Side-chain replacements in a minibinder against an anticodon binding domain-containing protein

The target is the anticodon binding domain-containing protein of Paenibacillus sp. yr247, or possibly one domain of it.

Target sequence: MQNVKRMKNGWREKNANVMLNEQAMLIRLNPEVFDEAYLMTNELELAGIAVRMADENSELSEHLITATVLGIRFVILIGKNERLIDQVRLLDMYDQQEMVMPMDQAIFVIERTYPPADFT

Starting minibinder: EEELDEAAEEIARLVMNGDKKEAKEVLKSVFGDEEDDEEVDNLIELLFKAPNEDGVSEREISFIVKQILKLSFR

A model of the two together, with the target as the first chain:
């Protein structure tokens, strides 16, 4: 990548301009959790959060790099282990933190991070 | 764990330094005795492309590797 544009979709330089990209990426760790993943994408969209569902043909490493390059702040991981305990794994790619929490709590965290529309 | 965090940080440092053989050796040592060498090679190639082509930082690489390792041992 060009040195000037190496972070064109990175979170630092693109924060003011990132409204054109998804705010979250959802990754299925196992194929059998498709319904849970689809439900969460719908809930996020209803909350006004642009989300993409990562395709199953690429590796986890490729998706994490893509999220970093595009400046997607939140990565949500759902697999069989998470489904068994009714939770998701939430990665904050900007603060480099990982959390495990119920789906509705993860949606709340993401919503709180994105400020509401101006009230002017 | 701490061991996975330390390995991820070392791999990220080696990637940024261009030390591909050393980064591969650390990754192999963490995955242990039965890891597919092809899978390790593919991950290493991807990790080395990220800073060079996309400007991914050492800290971002460290975090990415940490997640991959943590999820591989679940």
């Amino acid at each position: 990548m060009q040195n000037v544009k190496r972070m064109k979709n990175g979170w630092r330089e693109k924060n003011a301009n990132v409204m054109l990209n998804e705010q979250a990426m959802l990754i299925r760790l196992n194929p059998e959790v498709f319904d849970e993943a689809y439900l969460m994408t719908n809930e996020l969209e209803l909350a006004g959060i642009a989300v993409r569902m990562a395709d199953e043909n690429s590796e986890l490493s490729e998706h994490l790099i893509t999220a970093t390059v595009l400046g997607i702040r939140f990565v949500i991981l759902i697999g069989k282990n998470e489904r068994l305990i009714d939770q998701v794994r939430l990665l904050d790619m900007y603060d480099q933190q990982e959390m495990v929490m119920p789906m509705d709590q993860a949606i709340f965290v993401i919503e709180r991070t994105y400020p509401p529309a101006d009230f002017t | 764990e701490e061991e996975l965090d330390e390995a991820a940080e070392e791999i990220a440092r080696l990637v940024m330094n261009g030390d591909k053989k050393e980064a591969k050796e650390v990754l192999k040592s963490v995955f242990g005795d039965e890891e597919d060498d092809e899978e390790v090679d593919n991950l290493i190639e991807l990790l080395f492309k990220a800073p060079n082509e996309d400007g991914v930082s050492e800290r971002e690489i460290s975090f990415i590797v940490k997640q991959i390792l943590k999820l591989s041992f679940r």

Nothing here has been measured; all structures and effects on binding are computed predictions.

The first variant carries F63I. Phe63, in the binder's fourth helix, lies against target residues Leu91, Met93, Gln96 and Gln97. The variant is predicted to be a far poorer binder than the starting design, which remains the current lead. It cannot be placed reliably on the target, which suggests that a shorter, branched side chain cannot cover this patch as the ring does.

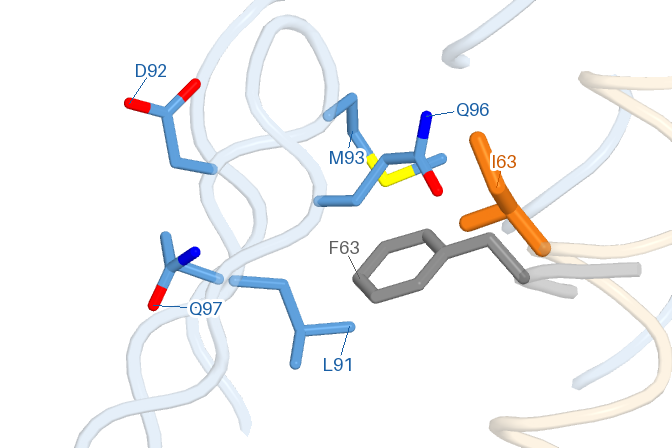
F63I near target Leu91, Met93, Gln96 and Gln97, with the old side chain gray, the new one orange and target residues blue. The close-ups each come from a single predicted structure, whose polar contacts are dashed; the text goes by what most predictions agree on, which may be fewer bonds.

E53I replaces a glutamate in the binder's third helix that has no lasting contact with the target. Carrying it, the binder is expected to attach less firmly than the current lead. Ile53 finds no partner either, so the contacts do not explain the loss.

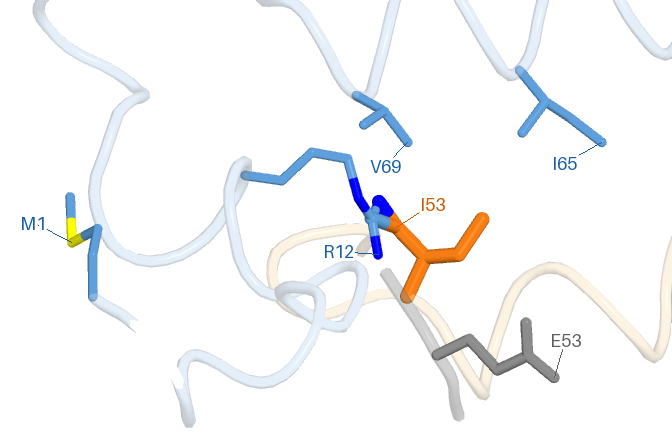
E53I with target Met1, Arg12, Ile65 and Val69.

E53R, D54P and K70I come together. Binder Glu53 has no regular partner, Asp54 rests on target Val69, and Lys70 forms a salt bridge with target Glu98. Modelled binding is looser. Arg53 takes over Val69, Pro54 and Ile70 disengage, and binder Val56 and Glu60 leave target Thr68. A proline in a helix and the lost charge pair are both plausible causes.

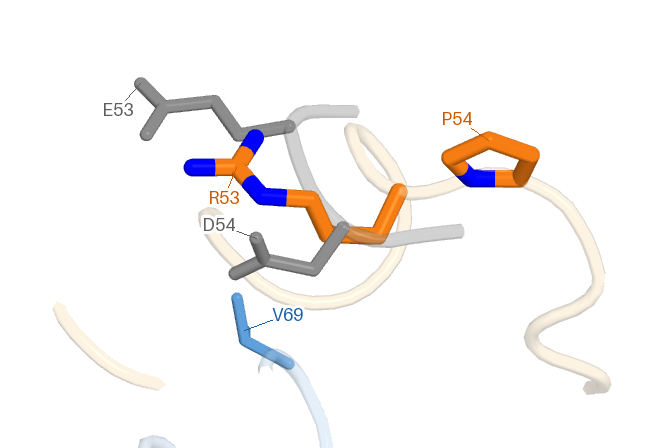
E53R and D54P beside target Val69, with the old binder laid onto the new pose.

E60H, Q67N and R74S alter Glu60, which touches target Thr68; Gln67, which lies on target Leu91 and Glu98; and Arg74, which meets target Asn81 and pairs with Glu82. The prediction is for a far poorer binder than the current lead. His60 keeps Thr68, but Asn67 loses Glu98 and Ser74 only grazes Asn81. Shortened reach may be responsible, although no replacement can be singled out.

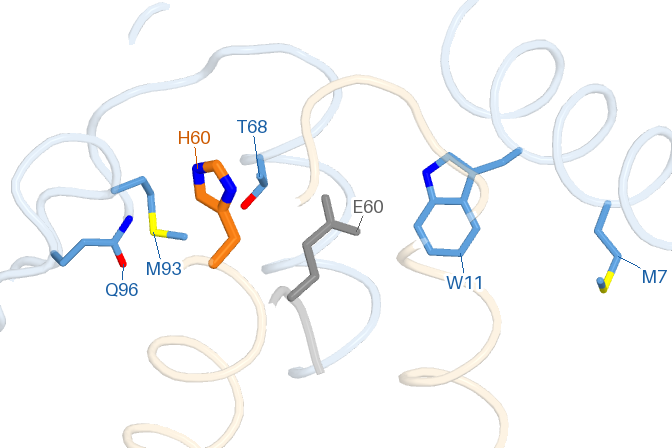
E60H with target Met7, Trp11, Thr68, Met93 and Gln96.

R74Q alone replaces the binder's terminal arginine, which pairs with target Glu82 but also sits near the like-charged target Arg89. The binder is expected to attach about as firmly as before, and the current lead stands. Gln74 hydrogen-bonds to Arg89, so relief of repulsion and the new bond may roughly offset the lost salt bridge.

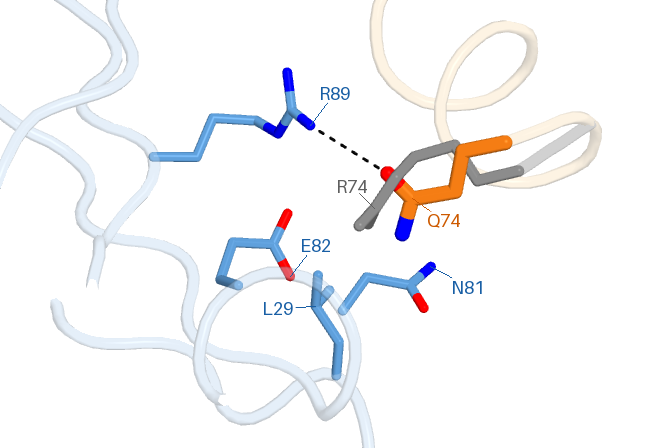
R74Q with target Leu29, Asn81, Glu82 and Arg89.

D54Y, F63Q and R74K change the binder residues facing target Val69, the Leu91 and Met93 patch, and Glu82, respectively. This variant is computed to bind far more loosely. No dependable arrangement on the target emerges. The resemblance to F63I points toward the missing ring, though the other replacements may contribute.

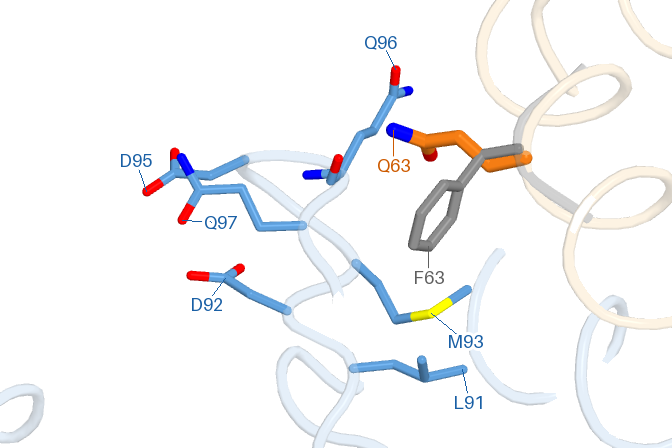
F63Q near target Leu91, Met93, Gln96 and Gln97, with the variant laid onto the earlier design's pose.

With L46Y, E60A and R74T, the residues replaced are Leu46, which rests on target Ser61, Glu62 and Ile65, Glu60 at target Thr68, and Arg74 at target Asn81 and Glu82. A poorer binder than the current lead is predicted. Tyr46 meets target Glu59 and Glu62 but leaves Ser61 and Ile65, while Ala60 and Thr74 make only marginal contact. A looser fit at any of these sites could account for the result.

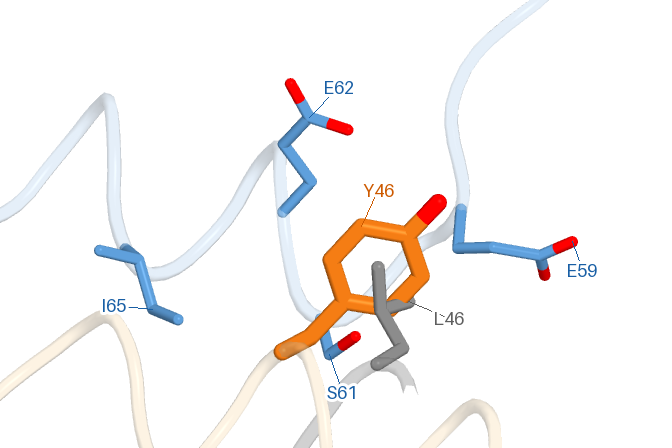
L46Y with target Glu59, Ser61, Glu62 and Ile65.

L46T, R59S and R74Q replace the same Leu46 and Arg74, along with Arg59, which leans on target Gln96. Carrying them, the binder is expected to attach more firmly, and it becomes the current lead. Thr46 keeps target Ser61 and Glu62, Ser59 hydrogen-bonds to Gln96, and Gln74 touches target Asn81 while hydrogen-bonding to Arg89. Binder Ile68 also reaches target Leu60. Since R74Q alone makes little difference, the gain probably involves the small polar residues at 46 or 59, which suit their polar neighbours, or the combination as a whole.

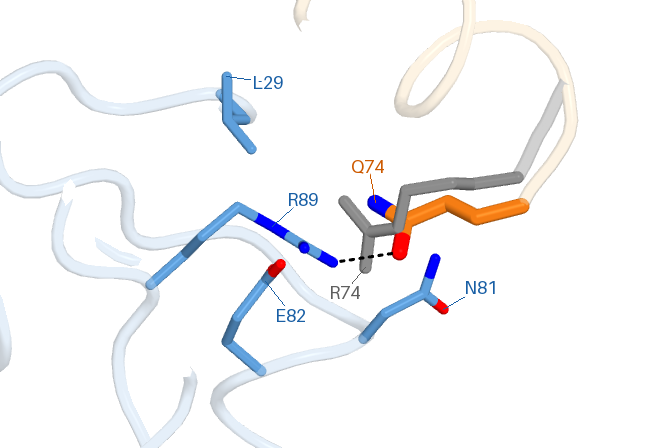
R74Q with target Leu29, Asn81, Glu82 and Arg89.

On this background, T46F, E60A and L71V replace Thr46 at target Ser61 and Glu62, Glu60 at target Thr68, and Leu71, now against target Leu29 and Arg89. Computed binding is looser. Phe46 retains only Glu62, Ala60 scarcely reaches the target, and Val71 trades Arg89 for target Leu60. The hydrogen bond from binder Gln74 moves to target Asn81. An aromatic residue at 46 again accompanies Ala60, so their effects cannot be separated.

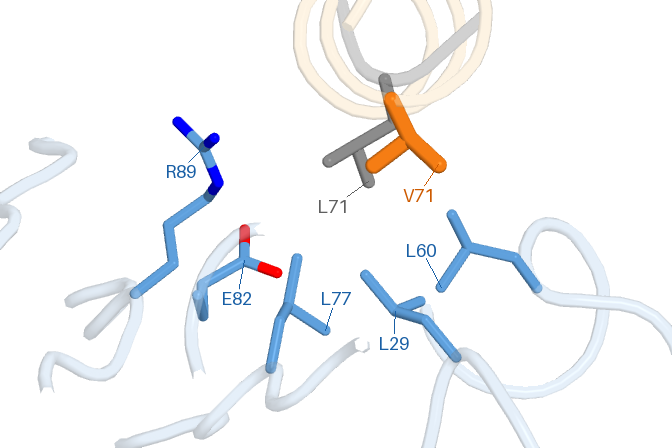
L71V with target Leu29, Leu60, Leu77 and Arg89.

L47G, K70Q and Q74T alter Leu47, which has no regular target partner, and Lys70 and Gln74, which engage target Glu98 and Arg89, respectively. The variant is predicted to be poorer than the current lead. All the new residues merely brush the target, and binder Phe48 displaces Ala50 as a partner of target Ile65. Losing the salt bridge and hydrogen bond may matter, and glycine may loosen the third helix.

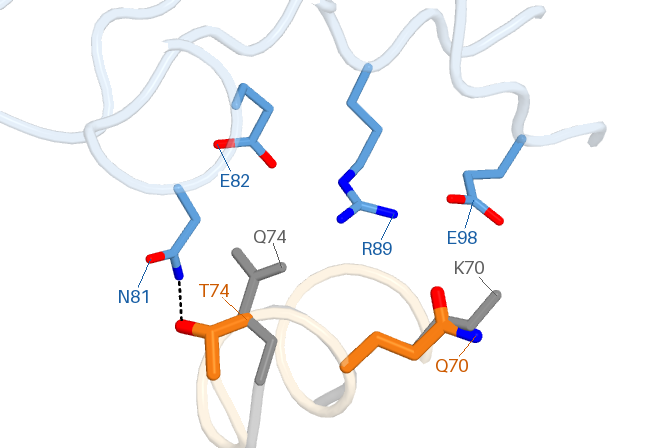
Q74T and K70Q with target Asn81, Glu82, Arg89 and Glu98.

Q67I replaces the glutamine lying across target Leu91 and Glu98. With it, the binder is expected to hold the target more firmly, and the replacement joins the current lead. Ile67 keeps those partners and adds target Leu64. The gain belongs to this replacement alone, probably because a hydrocarbon side chain fits between leucines better than a polar amide does.

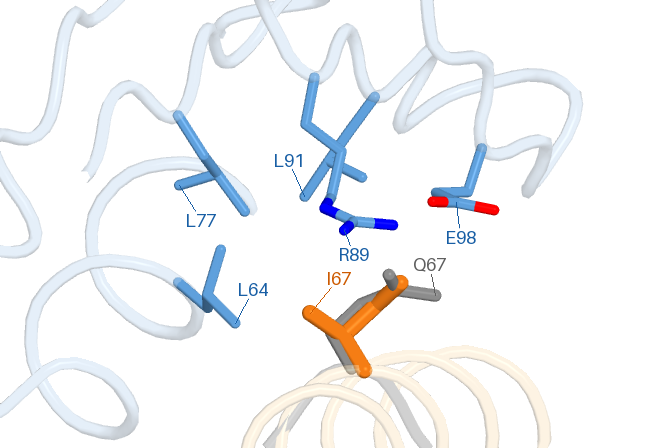
Q67I with target Leu64, Leu77, Leu91 and Glu98.

L71Y replaces the leucine resting on target Leu29 and Arg89. The variant is modelled as binding more loosely. Tyr71 extends to target Leu77 and Glu98 and hydrogen-bonds to Arg89 and Glu98, while binder Gln74 loses its bond to Arg89. The added contacts may not repay the cost of fitting a larger, more polar group here.

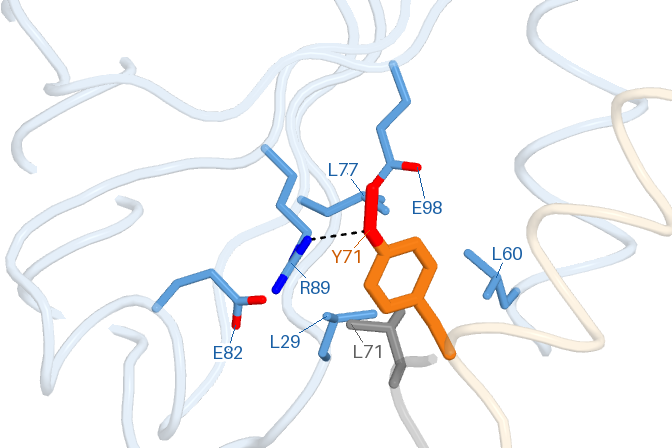
L71Y with target Leu29, Leu77, Arg89 and Glu98.

V30A and E35L, at binder positions without lasting target contact, are combined with L71Y at the leucine facing target Leu29 and Arg89. The prediction is for a poorer binder than the current lead. Tyr71 makes the same contacts as before, but binder Gln74 keeps its hydrogen bond. That bond is therefore unlikely to be the whole explanation, and the fit of the tyrosine itself remains suspect.

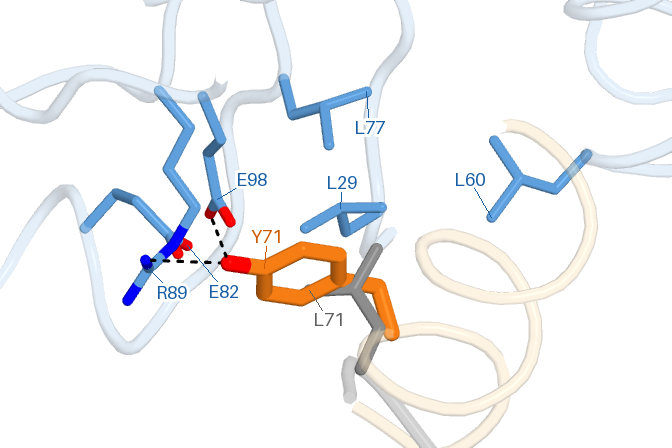
L71Y with target Leu29, Leu60, Leu77, Arg89 and Glu98.

D36N changes a binder loop aspartate that lies away from the target. Attachment is expected to be about equally firm, and the replacement is not kept. Asn36 is likewise out of contact, so this charge appears to matter little.

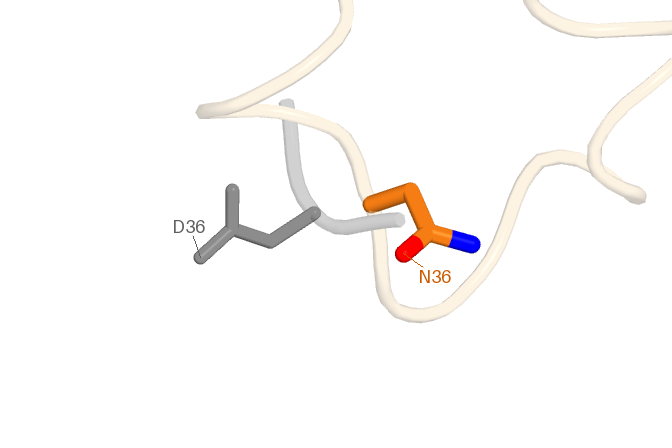
D36N, with no target residue close enough to draw.

S72G replaces a serine late in the binder's fourth helix that does not engage the target. Predicted binding is looser. Gly72 gains no partner, and binder Gln74 loses its hydrogen bond to target Arg89. Glycine may fray the helix end that positions the terminal residue.

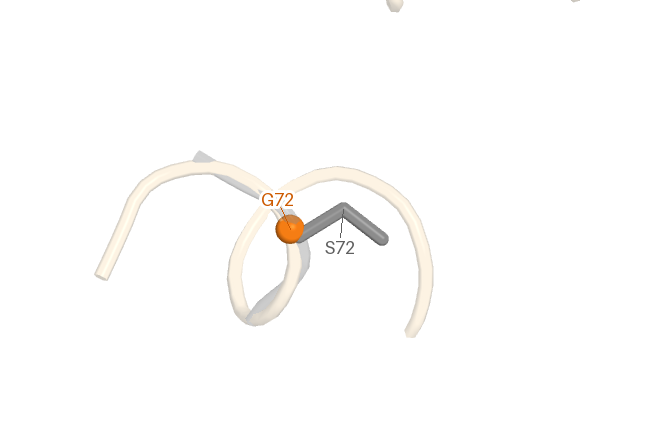
S72G, with no target residue close enough to draw.

K49T alters a lysine in the binder's third helix with no regular target partner. The variant is computed to be on par with the current lead, which is retained. Thr49 also stays clear of the target, consistent with a position outside the interface.

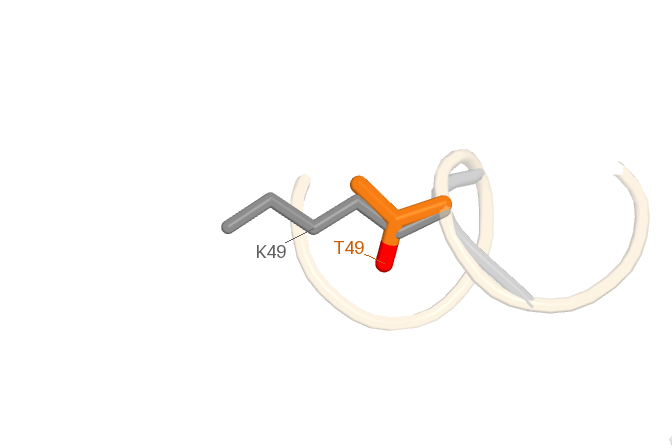
K49T, with the old binder laid onto the new pose and no target residue in range.

L4V and K28R, at residues of the binder's first and second helices that do not engage the target, accompany L71Y at the leucine against target Leu29 and Arg89. The binder is expected to attach less firmly. Val4 and Arg28 stay out of contact, Tyr71 repeats its earlier contacts, and binder Gln74 loses its bond to Arg89. The tyrosine is the likeliest cause, since it is also unfavourable alone.

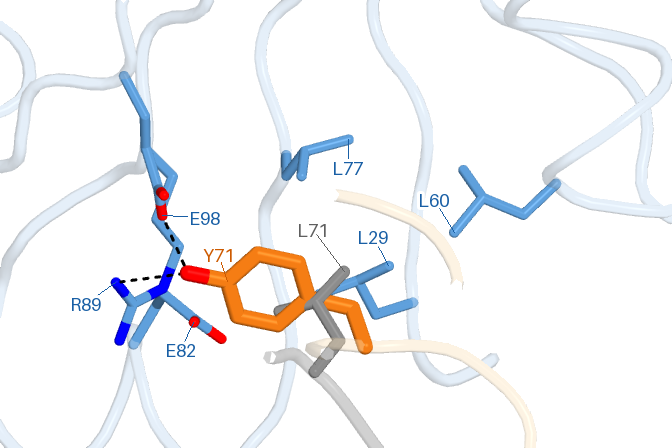
L71Y with target Leu29, Leu77, Glu82, Arg89 and Glu98.

The best design overall carries L46T, R59S, Q67I and R74Q. It is predicted to bind better than the starting design, and its interface is modelled with confidence.

Final sequence: EEELDEAAEEIARLVMNGDKKEAKEVLKSVFGDEEDDEEVDNLIETLFKAPNEDGVSESEISFIVKIILKLSFQ

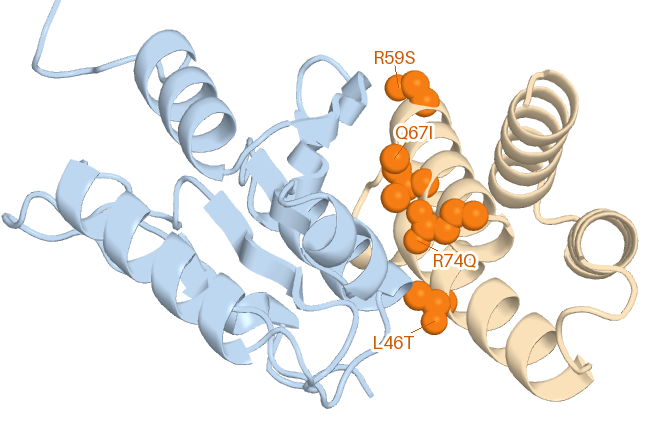
The final complex, with the target pale blue, the binder pale orange and side chains that differ from the start as orange spheres.

The predictions favour a binder whose fourth helix presents a hydrophobic face: Phe63 over target Leu91 and Met93, Ile67 between target Leu64 and Leu91, and Leu71 against target Leu29 and Arg89. Binder Ile64 and Ile68 complete this face but are never varied. At the margins, the favoured design is polar, with Thr46 beside target Ser61 and Glu62, Ser59 bonded to target Gln96, Glu60 on target Thr68 and Lys70 paired with target Glu98, although the evidence for these comes only from combined replacements. At binder position 74, glutamine and arginine serve about equally.

The predictions argue most strongly against giving up the binder's ring at 63. They also disfavour tyrosine at 71, despite its extra contacts, as well as glycine at 72 and isoleucine at 53. With less certainty, they discourage aromatic residues at 46, proline or glycine within the third helix, and short side chains at 60 and 74.